# Antibody Fv design against a Spirochaetaceae ParE toxin

The site on this ParE toxin, from a type II parDE toxin-antitoxin system, posed a mixed chemical problem. An antibody had to cover hydrophobic helical side chains while also accommodating polar backbone groups, tyrosines and acidic residues along the neighboring strands and loop. All structures and binding outcomes described here came from computation, not measurement.

Target sequence: MNYGLEIHYAVGDDLENGRLSYEQLRQGLGDELFAEVYSTMTRLQDNPLLFQKRYGEFRIVVTKRFQYKIVYRVEEEKVYVIAVSHPRQHPTAWMERIE

Starting Fv: VH: QVQLVQSGAEVKKPGSSVKVSCKTSGGSIRRSLINWVRQAPGQGPEWMGRVYLNSGKPNYAQKFQGRITITADKSTSTAYMELSSLTSEDTAIYYCARAEGGFSGKVIEYWGQGTLVTVSS VL: QSVLTQPPSASGTPGQRVTISCSGSSSNTGNTFFNWYQHLPGTAPKLLMSSNDNRASGVPARFSGSKSGTSASLAISGLRSEDEADYYCASTGIFSVGWVFGGGTKLTVL

The predicted pose of the binder on its target:
């Protein structure tokens, strides 16, 4: 790991409905969602510039299994995750969180 | 510099409610998360809940769900915590706290002075 | 249920190194971050360490923190009489909105 990781305080809320919905389908499935999102974030820490910028300084990576979008930017050797959204969310809903 | 100023000490009877205020200033107020933490005599601190000042959206610890209401007035940069159905076990110092920068929410850094709430018959 | 267990007391003499442990049994829902607080009677808690090992601004370098699995440790080297205080660990998960605090350790400097 070469980059720090900072996660916007609303990301837990972003994931909460997904976690609950998956737990209703099967016990432990919400934990699997969290584990995949976290694993994807740790991969970003190793090579955060791999994905191209999409909106200004922000980049988007999609998790492999659950297809959640991780919106982040890179600054001063840190990855700043601003949002983690369900694939059917409005694509720019997270922009209200910018500064 | 970030500051949090709380309302004064209160003495309450069992079964009543208490409402503690927390006015914050300095730093990035717009995106401030105000946490509420209490500490009873001889015990460690206990997280009760939080509120995002800008939206007024709260989150509550499971233990207090049903007895706690946390609100915000962003025009005065003030958060409020109300705890109902008080018992002697609710006697504690109640703190509000926030972090500078507001991004991670994984740091509770700046604390108010504390509000002593005493519940006695 | 998450619980953070600390020894209720610790002691050392000036100049010694003291370590305070914090043992947790958190869920498997992600990584856990630990903070440490110094608490003097009659004052608000003071942040010493955040994110396991990140020292807060103005905190002397003789304070350090570490994490191993679900447990954390605070080390104080070059112990001084002004370090006599209560010390609390706190933890949160990477996606959690809440916090768990330990019961505290009263440090006595002999």
């Amino acid at each position: 790991m070469n980059y720090g990781l900072e996660i916007h305080y609303a990301v837990g809320d972003d994931l909460e409905n997904g976690r609950l919905s998956y737990e209703q389908l099967r016990q432990g499935l919400g934990d699997e969602l969290f584990a995949e999102v976290y694993s994807t974030m740790t991969r970003l820490q190793d090579n955060p510039l791999l994905f191209q910028k999409r909106y200004g300084e922000f980049r988007i990576v999609v998790t492999k299994r659950f297809q959640y979008k991780i919106v982040y930017r890179v600054e001063e050797e840190k990855v700043y995750v601003i949002a983690v959204s369900h694939p059917r969310q409005h694509p720019t809903a997270w922009m209200e969180r910018i500064e | 510099q970030v500051q949090l100023v709380q309302s004064g000490a209160e003495v309450k009877k069992p079964g009543s409610s208490v409402k503690v205020s927390c006015k914050t200033s300095g730093g990035s107020i717009r995106r401030s998360l105000i946490n509420w933490v209490r500490q009873a005599p001889g015990q460690g601190p206990e997280w009760m809940g939080r509120v995002y000042l800008n939206s007024g959206k709260p989150n509550y610890a499971q233990k207090f769900q049903g007895r706690i209401t946390i609100t915000a007035d962003k025009s005065t940069s003030t958060a409020y915590m109300e705890l109902s159905s008080l018992t002697s076990e609710d006697t504690a110092i109640y703190y509000c706290a926030r972090a500078e920068g507001g991004f991670s929410g994984k740091v509770i850094e700046y604390w108010g002075q504390g509000t002593l709430v005493t519940v006695s018959s | 249920q998450s619980v953070l267990t600390q020894p209720p007391s610790a002691s050392g003499t000036p100049g010694q190194r003291v370590t305070i442990s914090c043992s947790g049994s958190s869920s498997n829902t992600g990584n856990t971050f630990f903070n440490w607080y110094q608490h003097l009677p009659g004052t608000a808690p003071k942040l010493l360490m955040s994110s396991n090992d990140n020292r807060a601004s103005g905190v002397p370098a003789r304070f350090s923190g570490s994490k191993s699995g679900t447990s954390a440790s605070l080390a104080i080297s070059g112990l001084r009489s002004e370090d006599e205080a209560d010390y609390y660990c706190a933890s949160t998960g990477i996606f959690s909105v809440g916090w768990v605090f330990g019961g505290g350790t009263k440090l006595t400097v002999l």

Antibody residues are marked HC (heavy chain) or LC (light chain) and numbered sequentially along each chain. Unmarked residues belong to the target.

In the starting model, HC F103 of CDR-H3 lay against E6, I7, H8 and Y80, while HC L33 and HC Y52 flanked Y9. HC R50 and HC K57 formed salt bridges with D13. In CDR-L3, LC I94 touched I7 and Y38, and LC F95 sat among the helical residues V11, L15, F34, V37, Y38 and M41. Each step was compared with the template, meaning the best design up to that point.

## Step 1: HC Y52L and LC I94W

HC Y52L/LC I94W was computed to be strongly favorable and became the template. The tryptophan kept the isoleucine's contacts with I7 and Y38 and extended to L5 and M41, while the leucine in CDR-H2 took over the tyrosine's packing on Y9. Nearby, LC F33 gained L5 and I7. The broad indole probably covered the nonpolar surface between strand and helix more fully, although neither mutation was tested alone.

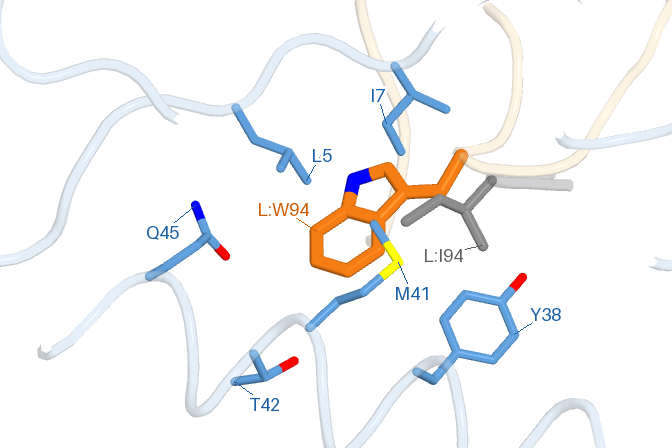
LC I94W beside L5, I7, Y38, M41, T42 and Q45, with the old side chain in gray, the new one in orange and target residues in blue. Here and below, any dashes link polar atoms that lie close in one sampled model; only those that persist from model to model count as bonds in the text.

## Step 2: HC A99G/G101S/S104I

With HC A99G/G101S/S104I, all in CDR-H3, predicted affinity decreased sharply, and no reliable pose emerged. HC A99 and HC G101 had made little or no target contact, but HC S104 had hydrogen-bonded to E6 and to the I7 backbone. Losing its hydroxyl or reshaping the loop could each have contributed.

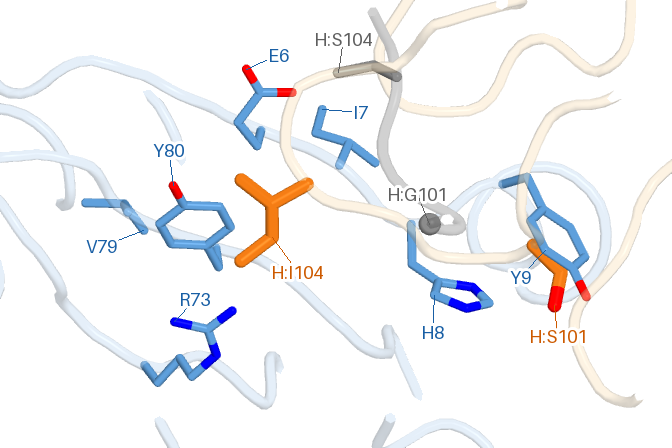
HC S104I and HC G101S laid onto the earlier pose, with E6, I7, H8, Y9, R73, V79 and Y80.

## Step 3: HC S104V

HC S104V alone was predicted to be very harmful. The valine only grazed E6, and the serine's hydrogen bonds to the strand vanished, including the one between backbones. LC N54 also lost its bond to E6. As the loop was arranged in this template, it apparently relied on a small polar residue here.

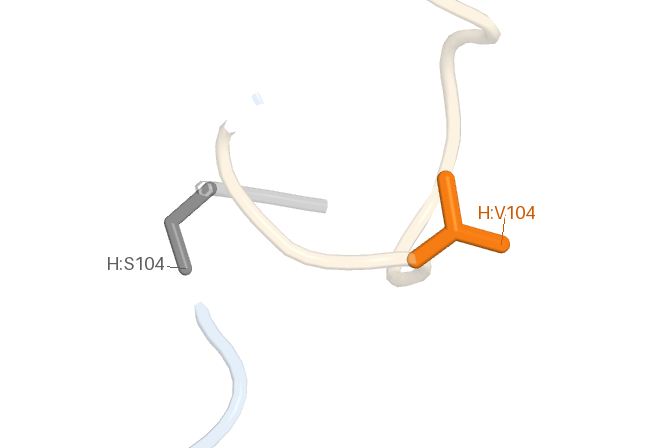
HC S104V, with the old binder laid onto the new pose and no target residue near enough to draw.

## Step 4: LC N31V/F95L

The predicted effect of LC N31V/F95L was strongly negative, and the complex could not be modelled with confidence. LC N31 in CDR-L1 had rested on Y38, and LC F95 had covered the hydrophobic helical patch. Leucine may have been too small to replace the ring, but the valine could equally have been responsible.

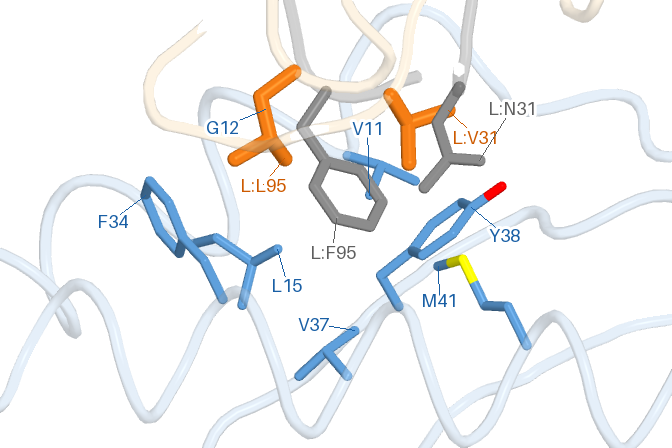
LC F95L and LC N31V with V11, G12, L15, F34, V37, Y38 and M41.

## Step 5: HC V107T and LC F95Y

HC V107T/LC F95Y was computed to be highly unfavorable. HC 107 remained at the fringe of Y9, whereas the tyrosine retained only F34 from the phenylalanine's contacts. LC W94 moved onto L15 and V37 and left L5. A hydroxyl is costly to bury among nonpolar side chains, which made the tyrosine the likelier cause.

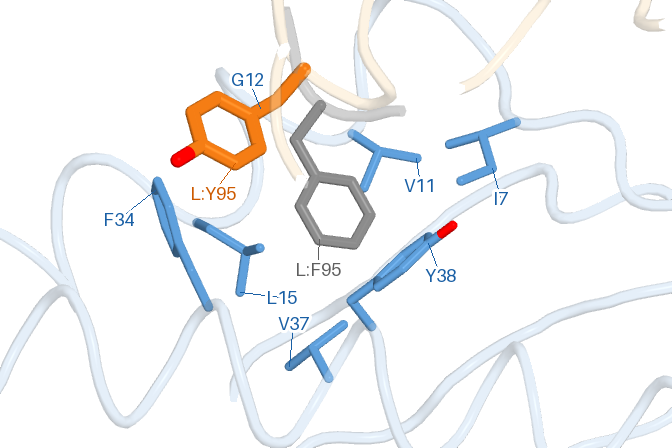
LC F95Y with I7, V11, G12, L15, F34, V37 and Y38.

## Step 6: HC S104P

Predicted affinity decreased greatly with HC S104P, which yielded no dependable pose. Proline has neither a hydroxyl nor a backbone NH, so it probably could not reproduce the serine's hydrogen bonding to E6 and I7.

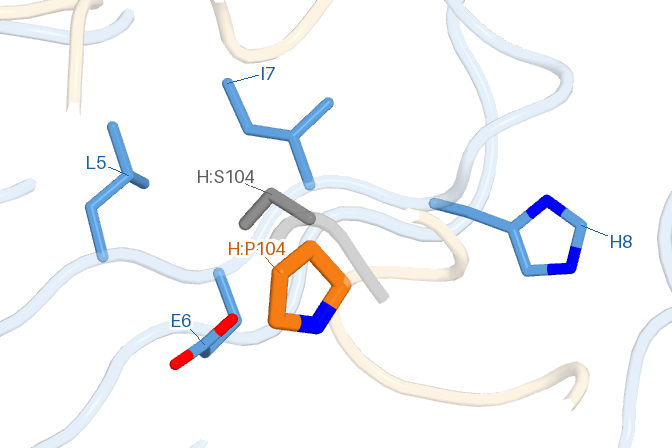
HC S104P laid onto the earlier pose, with L5, E6, I7 and H8.

## Step 7: HC L33A/G101R

HC L33A/G101R was predicted to be severely harmful, leaving the binding mode uncertain. Alanine shortened a CDR-H1 side chain that had supported Y9, and arginine added bulk where glycine had just brushed E99. Any attraction to that glutamate evidently did not compensate, though the two effects could not be separated.

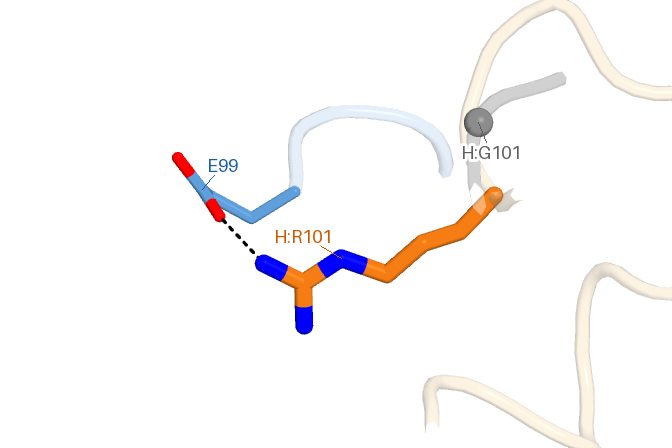
HC G101R with E99.

## Step 8: HC E109K

HC E109K had a positive predicted effect and was carried forward. Neither residue at this CDR-H3 position made steady target contact. Elsewhere, HC R30 gained a salt bridge to E99, the backbone hydrogen bond to Y9 passed from HC G102 to HC F103, and LC F33 left L5 and I7. The charge reversal may have suited the target's acidic groups or adjusted the loop, but no direct contact explained the gain.

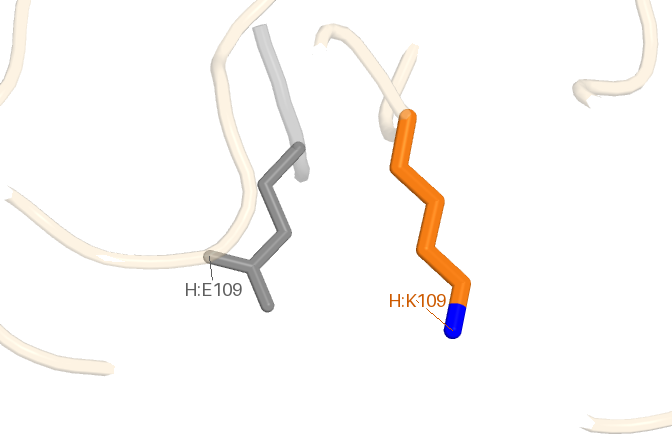
HC E109K, with no target residue near enough to draw.

## Step 9: HC L52N/G102P

HC L52N/G102P was computed to be unfavorable. The asparagine replaced packing on Y9 with a hydrogen bond, and the proline met H8 and bonded to the Y9 backbone. However, HC F103 lost its own bond to Y9 and its contact with V81, and the HC R30 salt bridge broke. The new interactions seemingly came at the expense of existing ones.

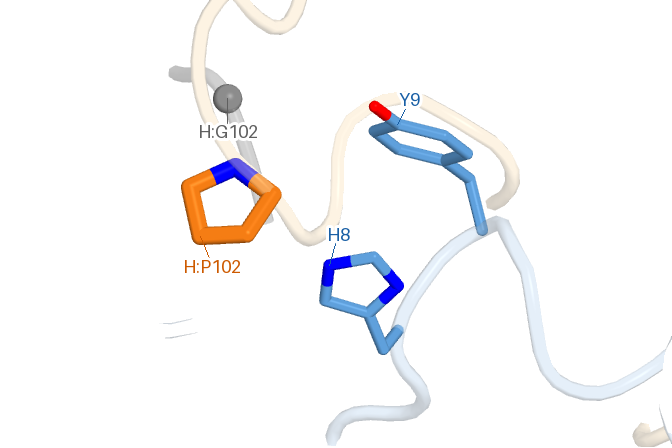
HC G102P with H8 and Y9.

## Step 10: HC R30M/R50N

For HC R30M/R50N, predicted affinity decreased steeply. The arginines, in CDR-H1 and CDR-H2, had engaged E99 and the Y9 backbone respectively, and neither replacement held a steady contact. The pose shifted, separating HC N59 from D13 and HC F103 from E6. One or both long cationic side chains probably helped orient this template.

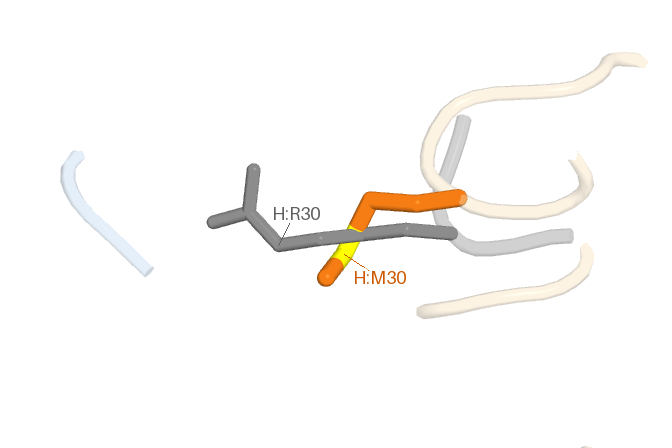
HC R30M, with the old binder laid onto the new pose and no target residue near enough to draw.

## Step 11: HC F103K and LC W94T

HC F103K/LC W94T had a large negative predicted effect. The lysine kept Y80 and the Y9 backbone bond and found a salt bridge with E75, but it approached the like-charged R73 and gave up packing on E6, I7, H8, V81 and I82. The threonine reached only I7 and Y38, losing L5, M41, T42 and Q45. A new ion pair was apparently a poor exchange for two aromatic surfaces.

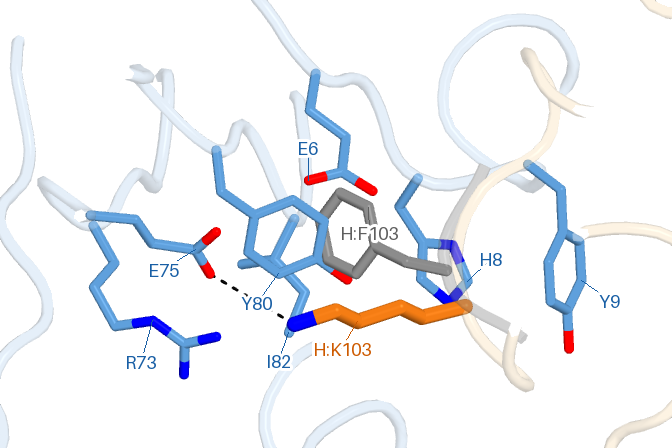
HC F103K with E6, H8, Y9, R73, E75, Y80 and I82.

## Step 12: HC G102P

By itself, HC G102P was predicted to be harmful. As in step 9, the proline took the backbone hydrogen bond to Y9, while HC F103 lost both that bond and V81. Stiffening the loop here seemed enough to disturb the adjacent phenylalanine.

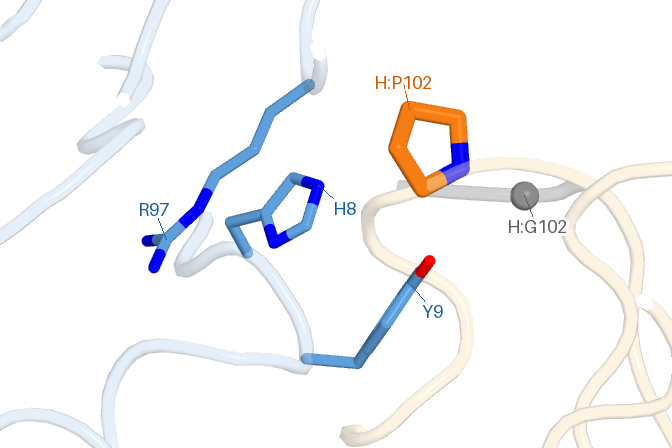
HC G102P with H8, Y9 and R97.

## Step 13: HC L52N/G102P/S104V

Predicted affinity increased with HC L52N/G102P/S104V, which became the template. HC S104 had been only loosely associated with the target in the preceding template, whereas the valine formed a backbone hydrogen bond with I7 and packed against I7 and Y9. The proline contacted H8 and Y9, and the asparagine hardly reached Y9. HC V107 gained Y9, while the polar contacts of HC R30, HC R50 and HC N59 were lost.

This variant differed from step 9 only by the valine, so a mutation predicted to be harmful in step 3 was helpful in this background. The proline may have set the backbone so that valine could lie along the strand, although HC N52 and HC K109 were also absent in step 3.

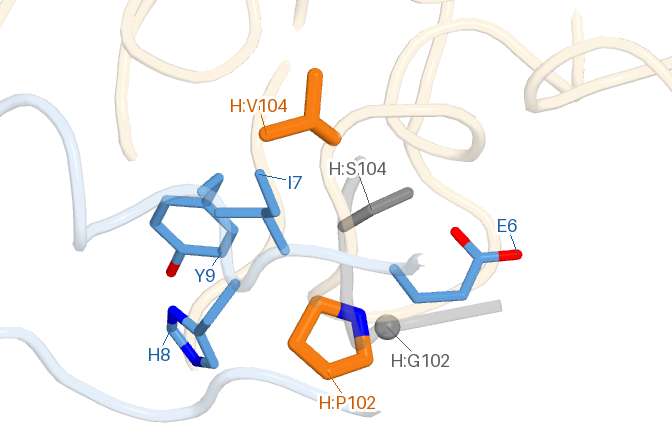
HC S104V and HC G102P with E6, I7, H8 and Y9.

## Step 14: HC G101A and LC T92V

HC G101A/LC T92V was computed to be favorable and was kept. Neither position, in CDR-H3 and CDR-L3 respectively, touched the target steadily before or after, but HC K106 gained a salt bridge to E6. The benefit was presumably indirect, perhaps through steadier loops, and could not be assigned to either mutation.

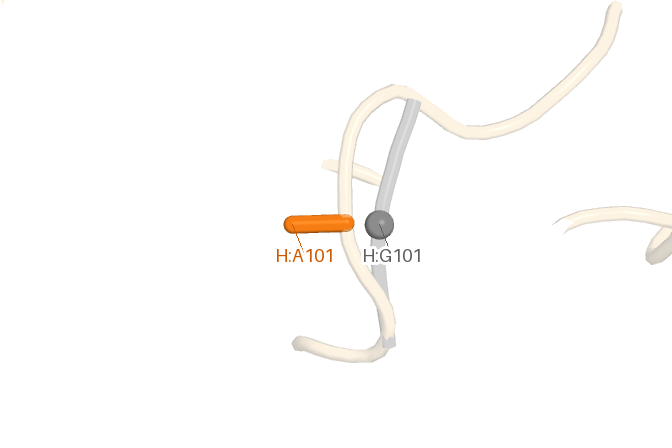
HC G101A, with no target residue near enough to draw.

## Step 15: LC N31I

The predicted effect of LC N31I was strongly negative, with no credible pose. The asparagine had packed against Y38. Together with step 4, this suggested that β-branched hydrophobic residues fitted poorly here, either crowding Y38 or distorting CDR-L1.

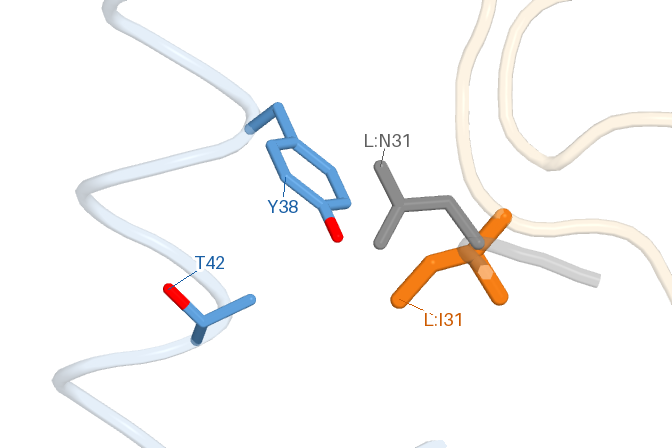
LC N31I with Y38 and T42.

## Final design

The design from step 14 was the best overall, with a confidently modelled interface and a predicted affinity far above that of the starting Fv. It carried HC Y52N/G101A/G102P/S104V/E109K and LC T92V/I94W.

Final Fv: VH: QVQLVQSGAEVKKPGSSVKVSCKTSGGSIRRSLINWVRQAPGQGPEWMGRVNLNSGKPNYAQKFQGRITITADKSTSTAYMELSSLTSEDTAIYYCARAEAPFVGKVIKYWGQGTLVTVSS VL: QSVLTQPPSASGTPGQRVTISCSGSSSNTGNTFFNWYQHLPGTAPKLLMSSNDNRASGVPARFSGSKSGTSASLAISGLRSEDEADYYCASVGWFSVGWVFGGGTKLTVL

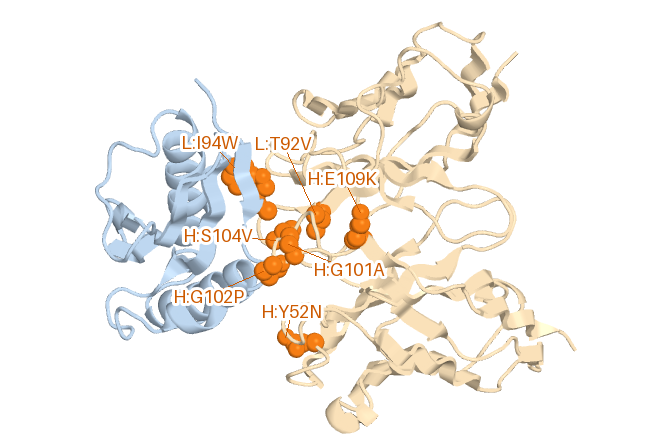
The final complex, with the target in pale blue, the binder in pale orange and side chains that differ from the start as orange spheres.

## What the predictions favored

The predictions favored an interface built on three aromatic residues: LC F95 on the helical patch, LC W94 spanning L5, I7, Y38 and M41, and HC F103 against E6, I7, H8, Y80 and I82. CDR-H3 did best when it paired with the backbone of I7 and Y9, using HC P102 and HC V104 together, here alongside HC N52. HC L33 supported Y9, LC N31 lay against Y38, and HC K57 and HC K106 answered the acidic D13 and E6.

The models disfavored variants with smaller or more polar residues at the aromatic positions, though these were always tested with a second mutation. Other changes to avoid were β-branched hydrophobic residues at LC 31, proline at HC 104, and either HC G102P or HC S104V without the other.